# Fitting an antibody to a helix and a strand of a DUF1659 protein

How should an antibody cover a surface that is both greasy and polar? On the DUF1659 domain-containing protein from Peptoniphilus, a helix bearing leucines and valines lies beside a strand with arginines and backbone groups available for hydrogen bonding. A binder has to shield the former from water while satisfying the latter.

Target sequence: MAVNVNDKKIMLKTVTSNTNPDGTVKKRSITVRNIDNNATNDSLYALSKGVGSLVDGSLASSSKITEEVFEEQA

Starting antibody Fv: VH: EVQLVQSGAEVKKPGSSVKVSCKASGGTLSSDFASWVRQAPGQGLEWMGVIFLVENAANYAQKFQGRVTITADESTSTAYMELSSLRSEDTAVYYCARYRRGRTGTLFIAYWGQGTLVTVSS VL: NFMLTQPHSVSESPGKTVTISCTRSSGSIDSSPVQWYQQRPGSAPTTVIYDGSNRPSGVPDRFSGSIDSSSNSASLTISGLKTEDEADYYCQSLEIENLYLVFGGGTKLTVL

Structure prediction before any mutation:
Amino acid sequence: MAVNVNDKKIMLKTVTSNTNPDGTVKKRSITVRNIDNNATNDSLYALSKGVGSLVDGSLASSSKITEEVFEEQA
Amino acid sequence: EVQLVQSGAEVKKPGSSVKVSCKASGGTLSSDFASWVRQAPGQGLEWMGVIFLVENAANYAQKFQGRVTITADESTSTAYMELSSLRSEDTAVYYCARYRRGRTGTLFIAYWGQGTLVTVSS
Amino acid sequence: NFMLTQPHSVSESPGKTVTISCTRSSGSIDSSPVQWYQQRPGSAPTTVIYDGSNRPSGVPDRFSGSIDSSSNSASLTISGLKTEDEADYYCQSLEIENLYLVFGGGTKLTVL
């Protein structure tokens, strides 16, 4: 049985660190969902830095998430 | 100083699509982020989505998911918003908004376009 | 997710001080930056406060912003009120997980 990739979605997960008023550190996860499949890793990392600036948080991690939808070959 | 110039007013029929452009000129933008915000007559501001121009990456308000596409052309510093399946309640002024980095390092909307009136009527 | 509630209208005389509140319905007002926009009749909005209390270049220092964690609210204060300050004012914050911008309902300021 042969299987093809029918669809591919790329998402960017950015984790930021923020300091609470009580001094503890809180991490937040932010997802950007509609990303061009041709996006480079360098560009996605730069985007995560911009997201950190937008939410006023320190960049803790940047991850590319790839979803590939399989379908059976006809 | 950065200025945002939007395409002209449009009159559309229900069920059609509209595409509004927003070109940035003058000055340097500290980020390639743009938001689209609309305002129905006599109503408040309503956010539609944000694009991160470098990769045409976008997040949309849930209300518009499936009807709105926000894109950009980095080479011309132009953002676009396309809204499909238009209804009379989509009659509004559509604004583009671009970001700058403030003294604190936080990105904020620093520049607003002049607005584009889209009227949807039979 | 959350709403930002503003008074419908406020009014005050020239030279006086007015404060416009912006109360967040759920989650902490401190969790994301708060902006304020001024919109004069027939014009595009302009940003008067970003990140709670900062003024963009060109905004008069009689505009100030503050955050009150205990009431879960943000405030815009305009001192030395001028007739040109008559406008609609909107607060705005972020729903962090999805980067959704959330606007308050707007406040009409009348300068009598």

All structures and outcomes here came from a structure prediction model, not from measurement, and real binding may differ. Residues are numbered sequentially along each chain, without an antibody numbering scheme. Each design was built from, and compared with, the best one so far, called the incumbent.

## Heavy-chain Leu107Ile and light-chain Ile96His

Heavy-chain Leu107 lay against target Gly50, Ser53 and Leu54, with a backbone hydrogen bond to Ser53. Light-chain Ile96 touched target Arg28, Ile30 and Val55.

Predicted binding was stronger, and both edits were carried forward. His96 hydrogen-bonded to Arg28 and still touched Val55, while Ile107 kept only the packing against Ser53 and Leu54. The new bond may have helped, but this design could not separate the edits.

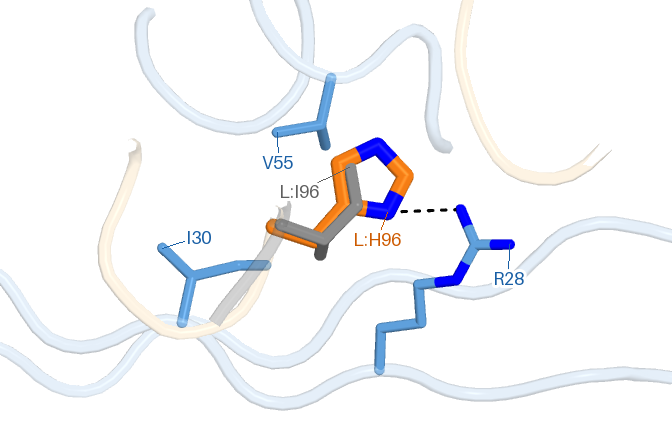
Light-chain Ile96His, with the old side chain gray, the new one orange, and target Arg28, Ile30 and Val55 blue. Dashes in these pictures mark polar contacts in a single prediction; the text counts only contacts that most of the models share.

## Heavy-chain Phe52Leu and light-chain Glu97Asp

Heavy-chain Phe52 rested on target Leu47, and light-chain Glu97 shared a backbone hydrogen bond with target Thr31.

The pair weakened predicted binding and was dropped. Both contacts survived with the smaller side chains, leaving the loss unexplained.

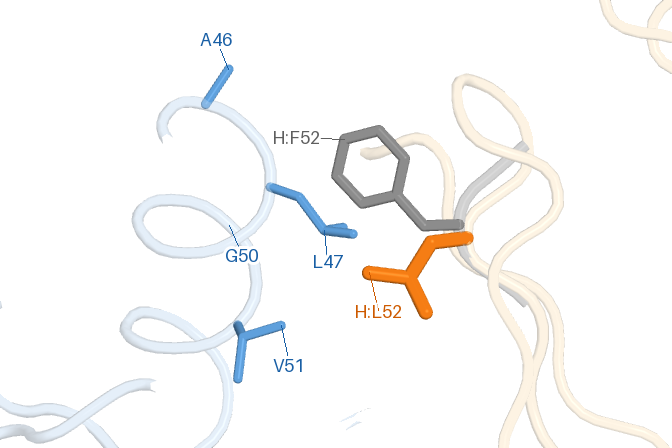
Heavy-chain Phe52Leu beside target Ala46, Leu47, Gly50 and Val51.

## Light-chain His96Ser and Glu97Asp

Light-chain His96 hydrogen-bonded to target Arg28 and touched Val55, next to Glu97's backbone bond with target Thr31.

Predicted binding was much weaker, so the incumbent stayed. Asp97 held its bond, but Ser96 only grazed the target, and heavy-chain hydrogen bonds to target Thr31 and Asn34 disappeared. Serine was probably too short to stand in for histidine, although either edit could have contributed.

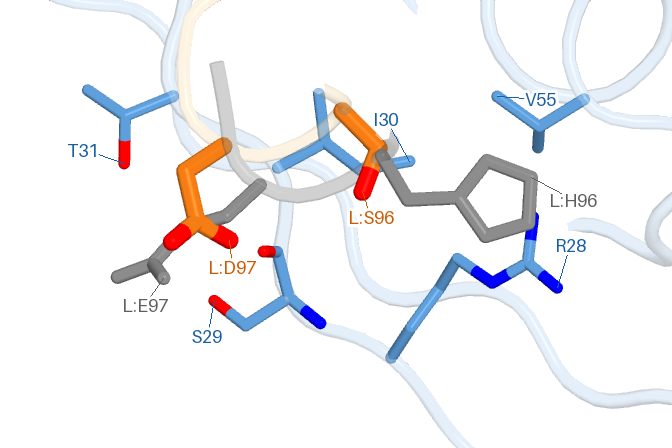
Light-chain His96Ser and Glu97Asp with target Arg28 through Thr31 and Val55.

## Heavy-chain Asn59Thr

Heavy-chain Asn59 hydrogen-bonded to the target backbone at Thr31 and Arg33 and leaned on Val32.

With threonine, predicted binding was weaker, and the edit was discarded. Thr59 just brushed Arg33, and neighboring heavy-chain Ala58 lost its bonds to target Asn34. Asparagine's longer amide side chain likely reached backbone groups that threonine could not.

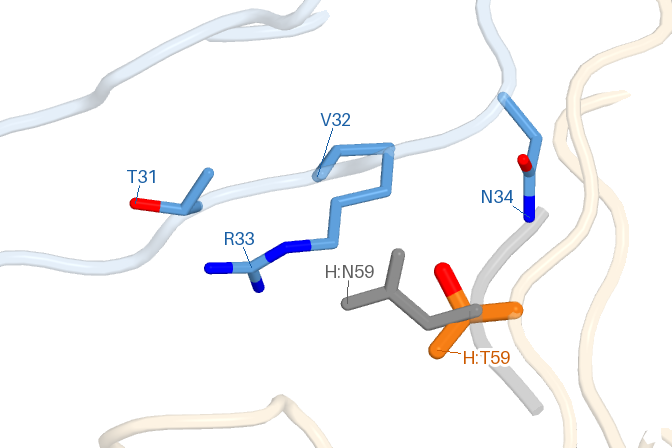
Heavy-chain Asn59Thr alongside target Thr31, Val32, Arg33 and Asn34.

## Light-chain His96Ser

This design changed only light-chain His96, the partner of target Arg28 and Val55.

The result was weaker predicted binding, and histidine stayed. Ser96 lacked the bond to Arg28 and scarcely reached Val55, suggesting that the ring supplied useful bulk and polarity. Because the loss had been larger with Glu97Asp added, that edit probably carried its own cost.

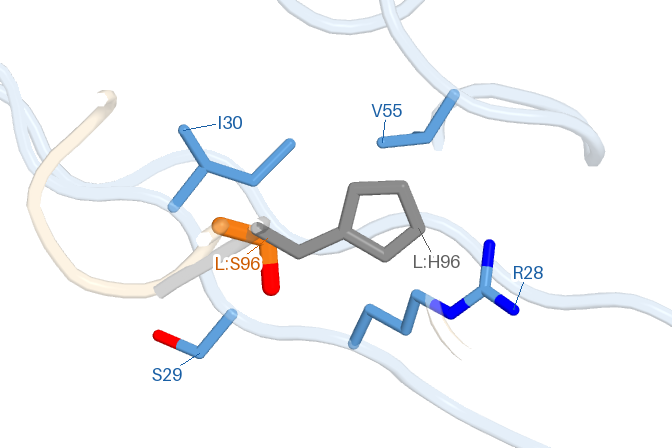
Light-chain His96Ser near target Arg28, Ser29, Ile30 and Val55.

## Heavy-chain Ala58Leu and light-chain Ser31Arg

Both original residues made backbone hydrogen bonds, heavy-chain Ala58 with target Asn34 and light-chain Ser31 with target Arg28.

Predicted binding became far weaker, and neither edit was kept. Those bonds persisted, but Arg31 brought a positive charge close to Arg28, and heavy-chain Asn59 lost its hold on the strand. Charge repulsion, a disturbed heavy-chain loop or both may have been responsible.

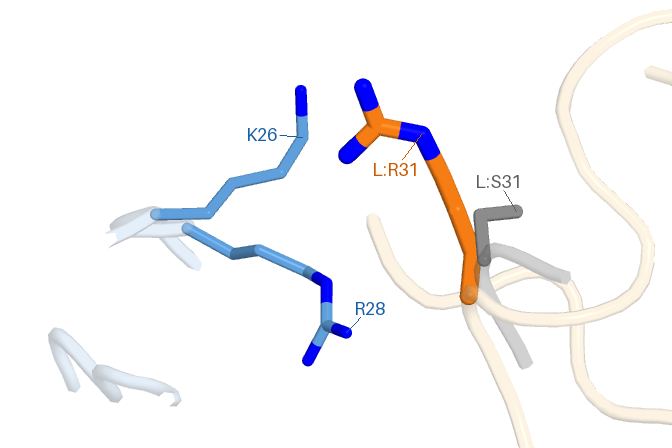
Light-chain Ser31Arg with target Lys26 and Arg28.

## Heavy-chain Glu55Asp and light-chain Leu94Asp

In the incumbent, heavy-chain Glu55 touched target Leu47, and light-chain Leu94 sat against target Val55.

This design was predicted to bind more weakly and was set aside. Asp55 hydrogen-bonded to target Asp36 and Ser43, and Asp94 formed a salt bridge with target Arg28. However, Val55 lost its packing with light-chain positions 94 and 96. The added polar contacts apparently did not repay the lost nonpolar cover.

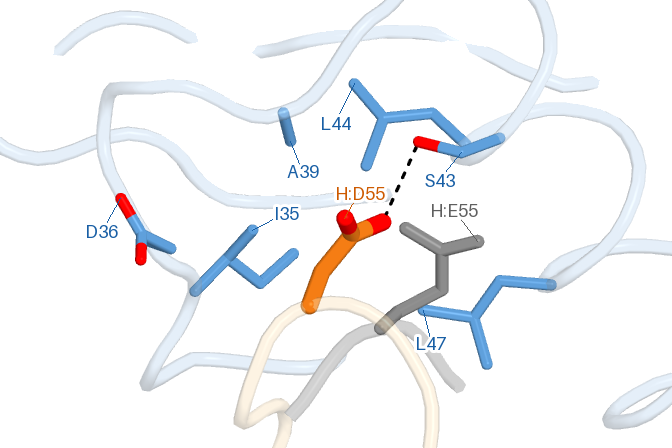
Heavy-chain Glu55Asp among target Asp36, Ala39, Ser43 and Leu47.

## Heavy-chain Phe33Trp and Ala57Leu

Heavy-chain Phe33 lay over target Gly50 and Leu54, while Ala57 made only glancing contact with target Val32, Asn34, Ile35 and Leu47.

Together the edits strengthened predicted binding, making this the incumbent. Trp33 spread across Leu47, Gly50, Val51 and Leu54 of the target and hydrogen-bonded to the Gly50 backbone. Leu57 reached target Ser43 and Leu47. Glycine leaves room on a helix for a broad ring, and fuller helix coverage plausibly outweighed the bonds lost to target Thr31 and Asn34. Neither edit was tested alone.

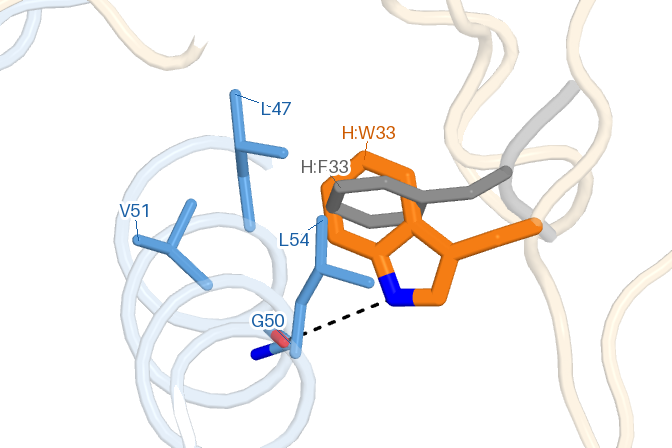
Heavy-chain Phe33Trp against target Leu47, Gly50, Val51 and Leu54.

## Heavy-chain Tyr99Ile

Heavy-chain Tyr99 pressed against target Leu54.

Isoleucine gave much weaker predicted binding and was rejected. The antibody could not be placed reliably, so no new contacts could be assigned. A shorter, branched side chain may have failed to fill the ring's space.

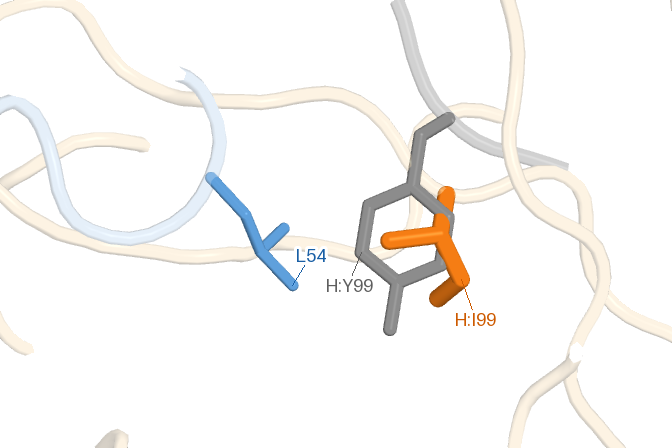
Heavy-chain Tyr99Ile overlaid on the incumbent's pose, with target Leu54.

## Light-chain Leu94Asp

Light-chain Leu94, still in contact with target Val55, was now edited alone.

Predicted binding weakened sharply, and leucine remained. No dependable arrangement of the complex emerged. A charge beside valine was probably a poor substitute for nonpolar packing.

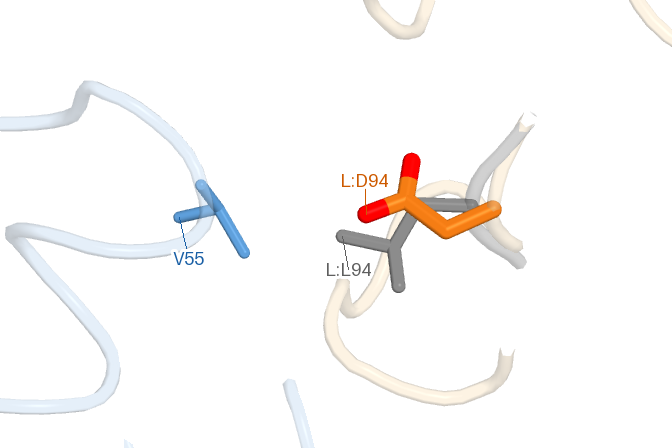
Light-chain Leu94Asp superimposed on the incumbent's pose, with target Val55.

## Light-chain Ser31Gly and Leu94Asn

Light-chain Ser31 bonded through its backbone to target Arg28, and light-chain Leu94 covered target Val55.

The incumbent held, as predicted binding was far weaker. Gly31 preserved the backbone bond, but Asn94 found no lasting partner, and nearby light-chain contacts with target Arg28, Arg33 and Leu54 loosened. Losing leucine was a plausible cause, though glycine's flexibility could also have mattered.

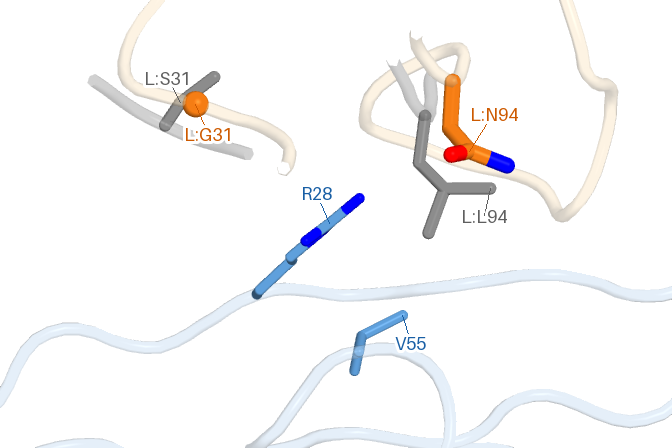
Light-chain Ser31Gly and Leu94Asn with target Arg28 and Val55.

## Heavy-chain Ile107Leu

Heavy-chain Ile107 touched target Ser53 and Leu54, and this edit restored the starting residue.

Predicted binding grew stronger, and the design became the incumbent. Leu107 touched the same residues, so the contacts offered no explanation. The result suggested that light-chain Ile96His had driven the first design's gain, although the surrounding sequence had since changed.

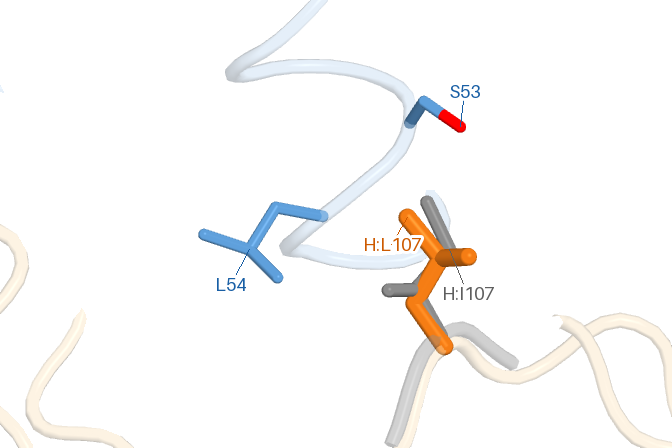
Heavy-chain Ile107Leu next to target Ser53 and Leu54.

## Light-chain Asn98Ser

Light-chain Asn98 made a hydrogen bond to target Arg33.

Predicted binding was essentially unchanged, and the incumbent was retained. Ser98 gave up the bond and only skimmed target Thr31. That bond seemed to contribute little, perhaps because water could replace it.

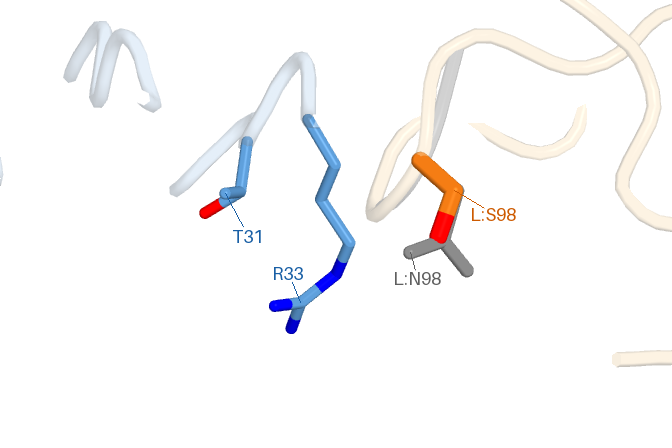
Light-chain Asn98Ser near target Thr31 and Arg33.

## Light-chain Leu94Val

Here light-chain Leu94, packed against target Val55, was exchanged for another nonpolar residue.

Much weaker predicted binding followed, and the edit was dropped. Val94 hardly reached target Leu54 and Val55, and heavy-chain Trp33 lost its bond to target Gly50. Alongside the aspartate and asparagine designs, this implied that the position needed leucine's reach as well as its nonpolar character.

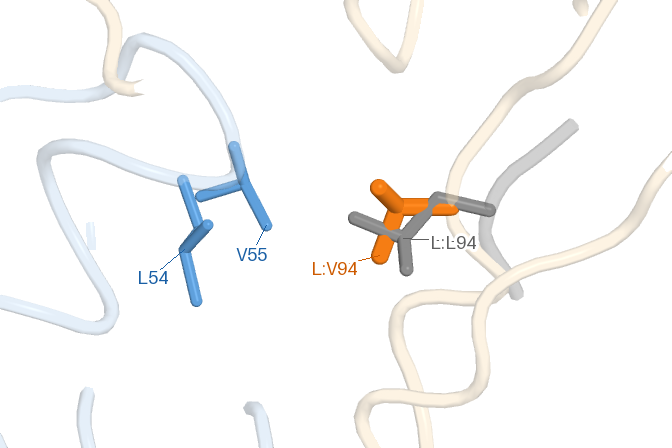
Light-chain Leu94Val beside target Leu54 and Val55.

## Heavy-chain Tyr99Pro and light-chain Glu97Asp

Heavy-chain Tyr99 contacted target Leu54, while light-chain Glu97 paired backbone to backbone with target Thr31.

Predicted binding was far weaker, and both edits were discarded. The modelled complex was too uncertain to interpret. Proline removed the aromatic ring and may have distorted the loop, but its effect could not be separated from that of Asp97.

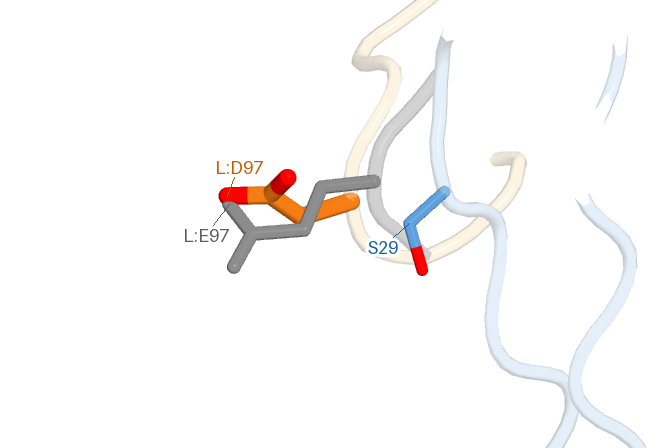
Light-chain Glu97Asp laid onto the incumbent's pose, with target Ser29.

## The overall best design

The design made by heavy-chain Ile107Leu ranked highest, with a confidently modelled interface and much stronger predicted binding than the start. It differed from the start by heavy-chain Phe33Trp and Ala57Leu and light-chain Ile96His.

Final sequence: VH: EVQLVQSGAEVKKPGSSVKVSCKASGGTLSSDWASWVRQAPGQGLEWMGVIFLVENLANYAQKFQGRVTITADESTSTAYMELSSLRSEDTAVYYCARYRRGRTGTLFIAYWGQGTLVTVSS VL: NFMLTQPHSVSESPGKTVTISCTRSSGSIDSSPVQWYQQRPGSAPTTVIYDGSNRPSGVPDRFSGSIDSSSNSASLTISGLKTEDEADYYCQSLEHENLYLVFGGGTKLTVL

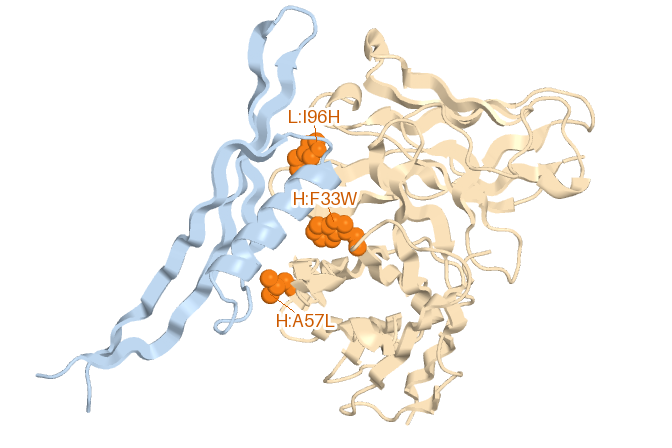
The whole final complex, with the target pale blue, the binder pale orange and side chains that differ from the start as orange spheres.

## What this target wants from a binder

The predictions favored broad nonpolar coverage of the target helix from Leu47 to Val55. Heavy-chain Trp33 and Leu57, favored as a pair, provided it along with aromatic heavy-chain Tyr99, probably Phe52, and leucine rather than isoleucine at heavy-chain 107. Target Val55 was best served by light-chain Leu94.

Along the strand, the predictions preferred polar side chains with enough reach: light-chain His96 at target Arg28, and asparagine over threonine at heavy-chain 59. Light-chain 98 tolerated serine.

The clearest changes to avoid were shorter or polar residues at light-chain 94 and loss of the aromatic ring at heavy-chain 99. Paired edits also cast doubt on aspartate at light-chain 97 and on positive charge near target Arg28. Extra polar contacts did not strengthen predicted binding when they came at the expense of packing on the helix.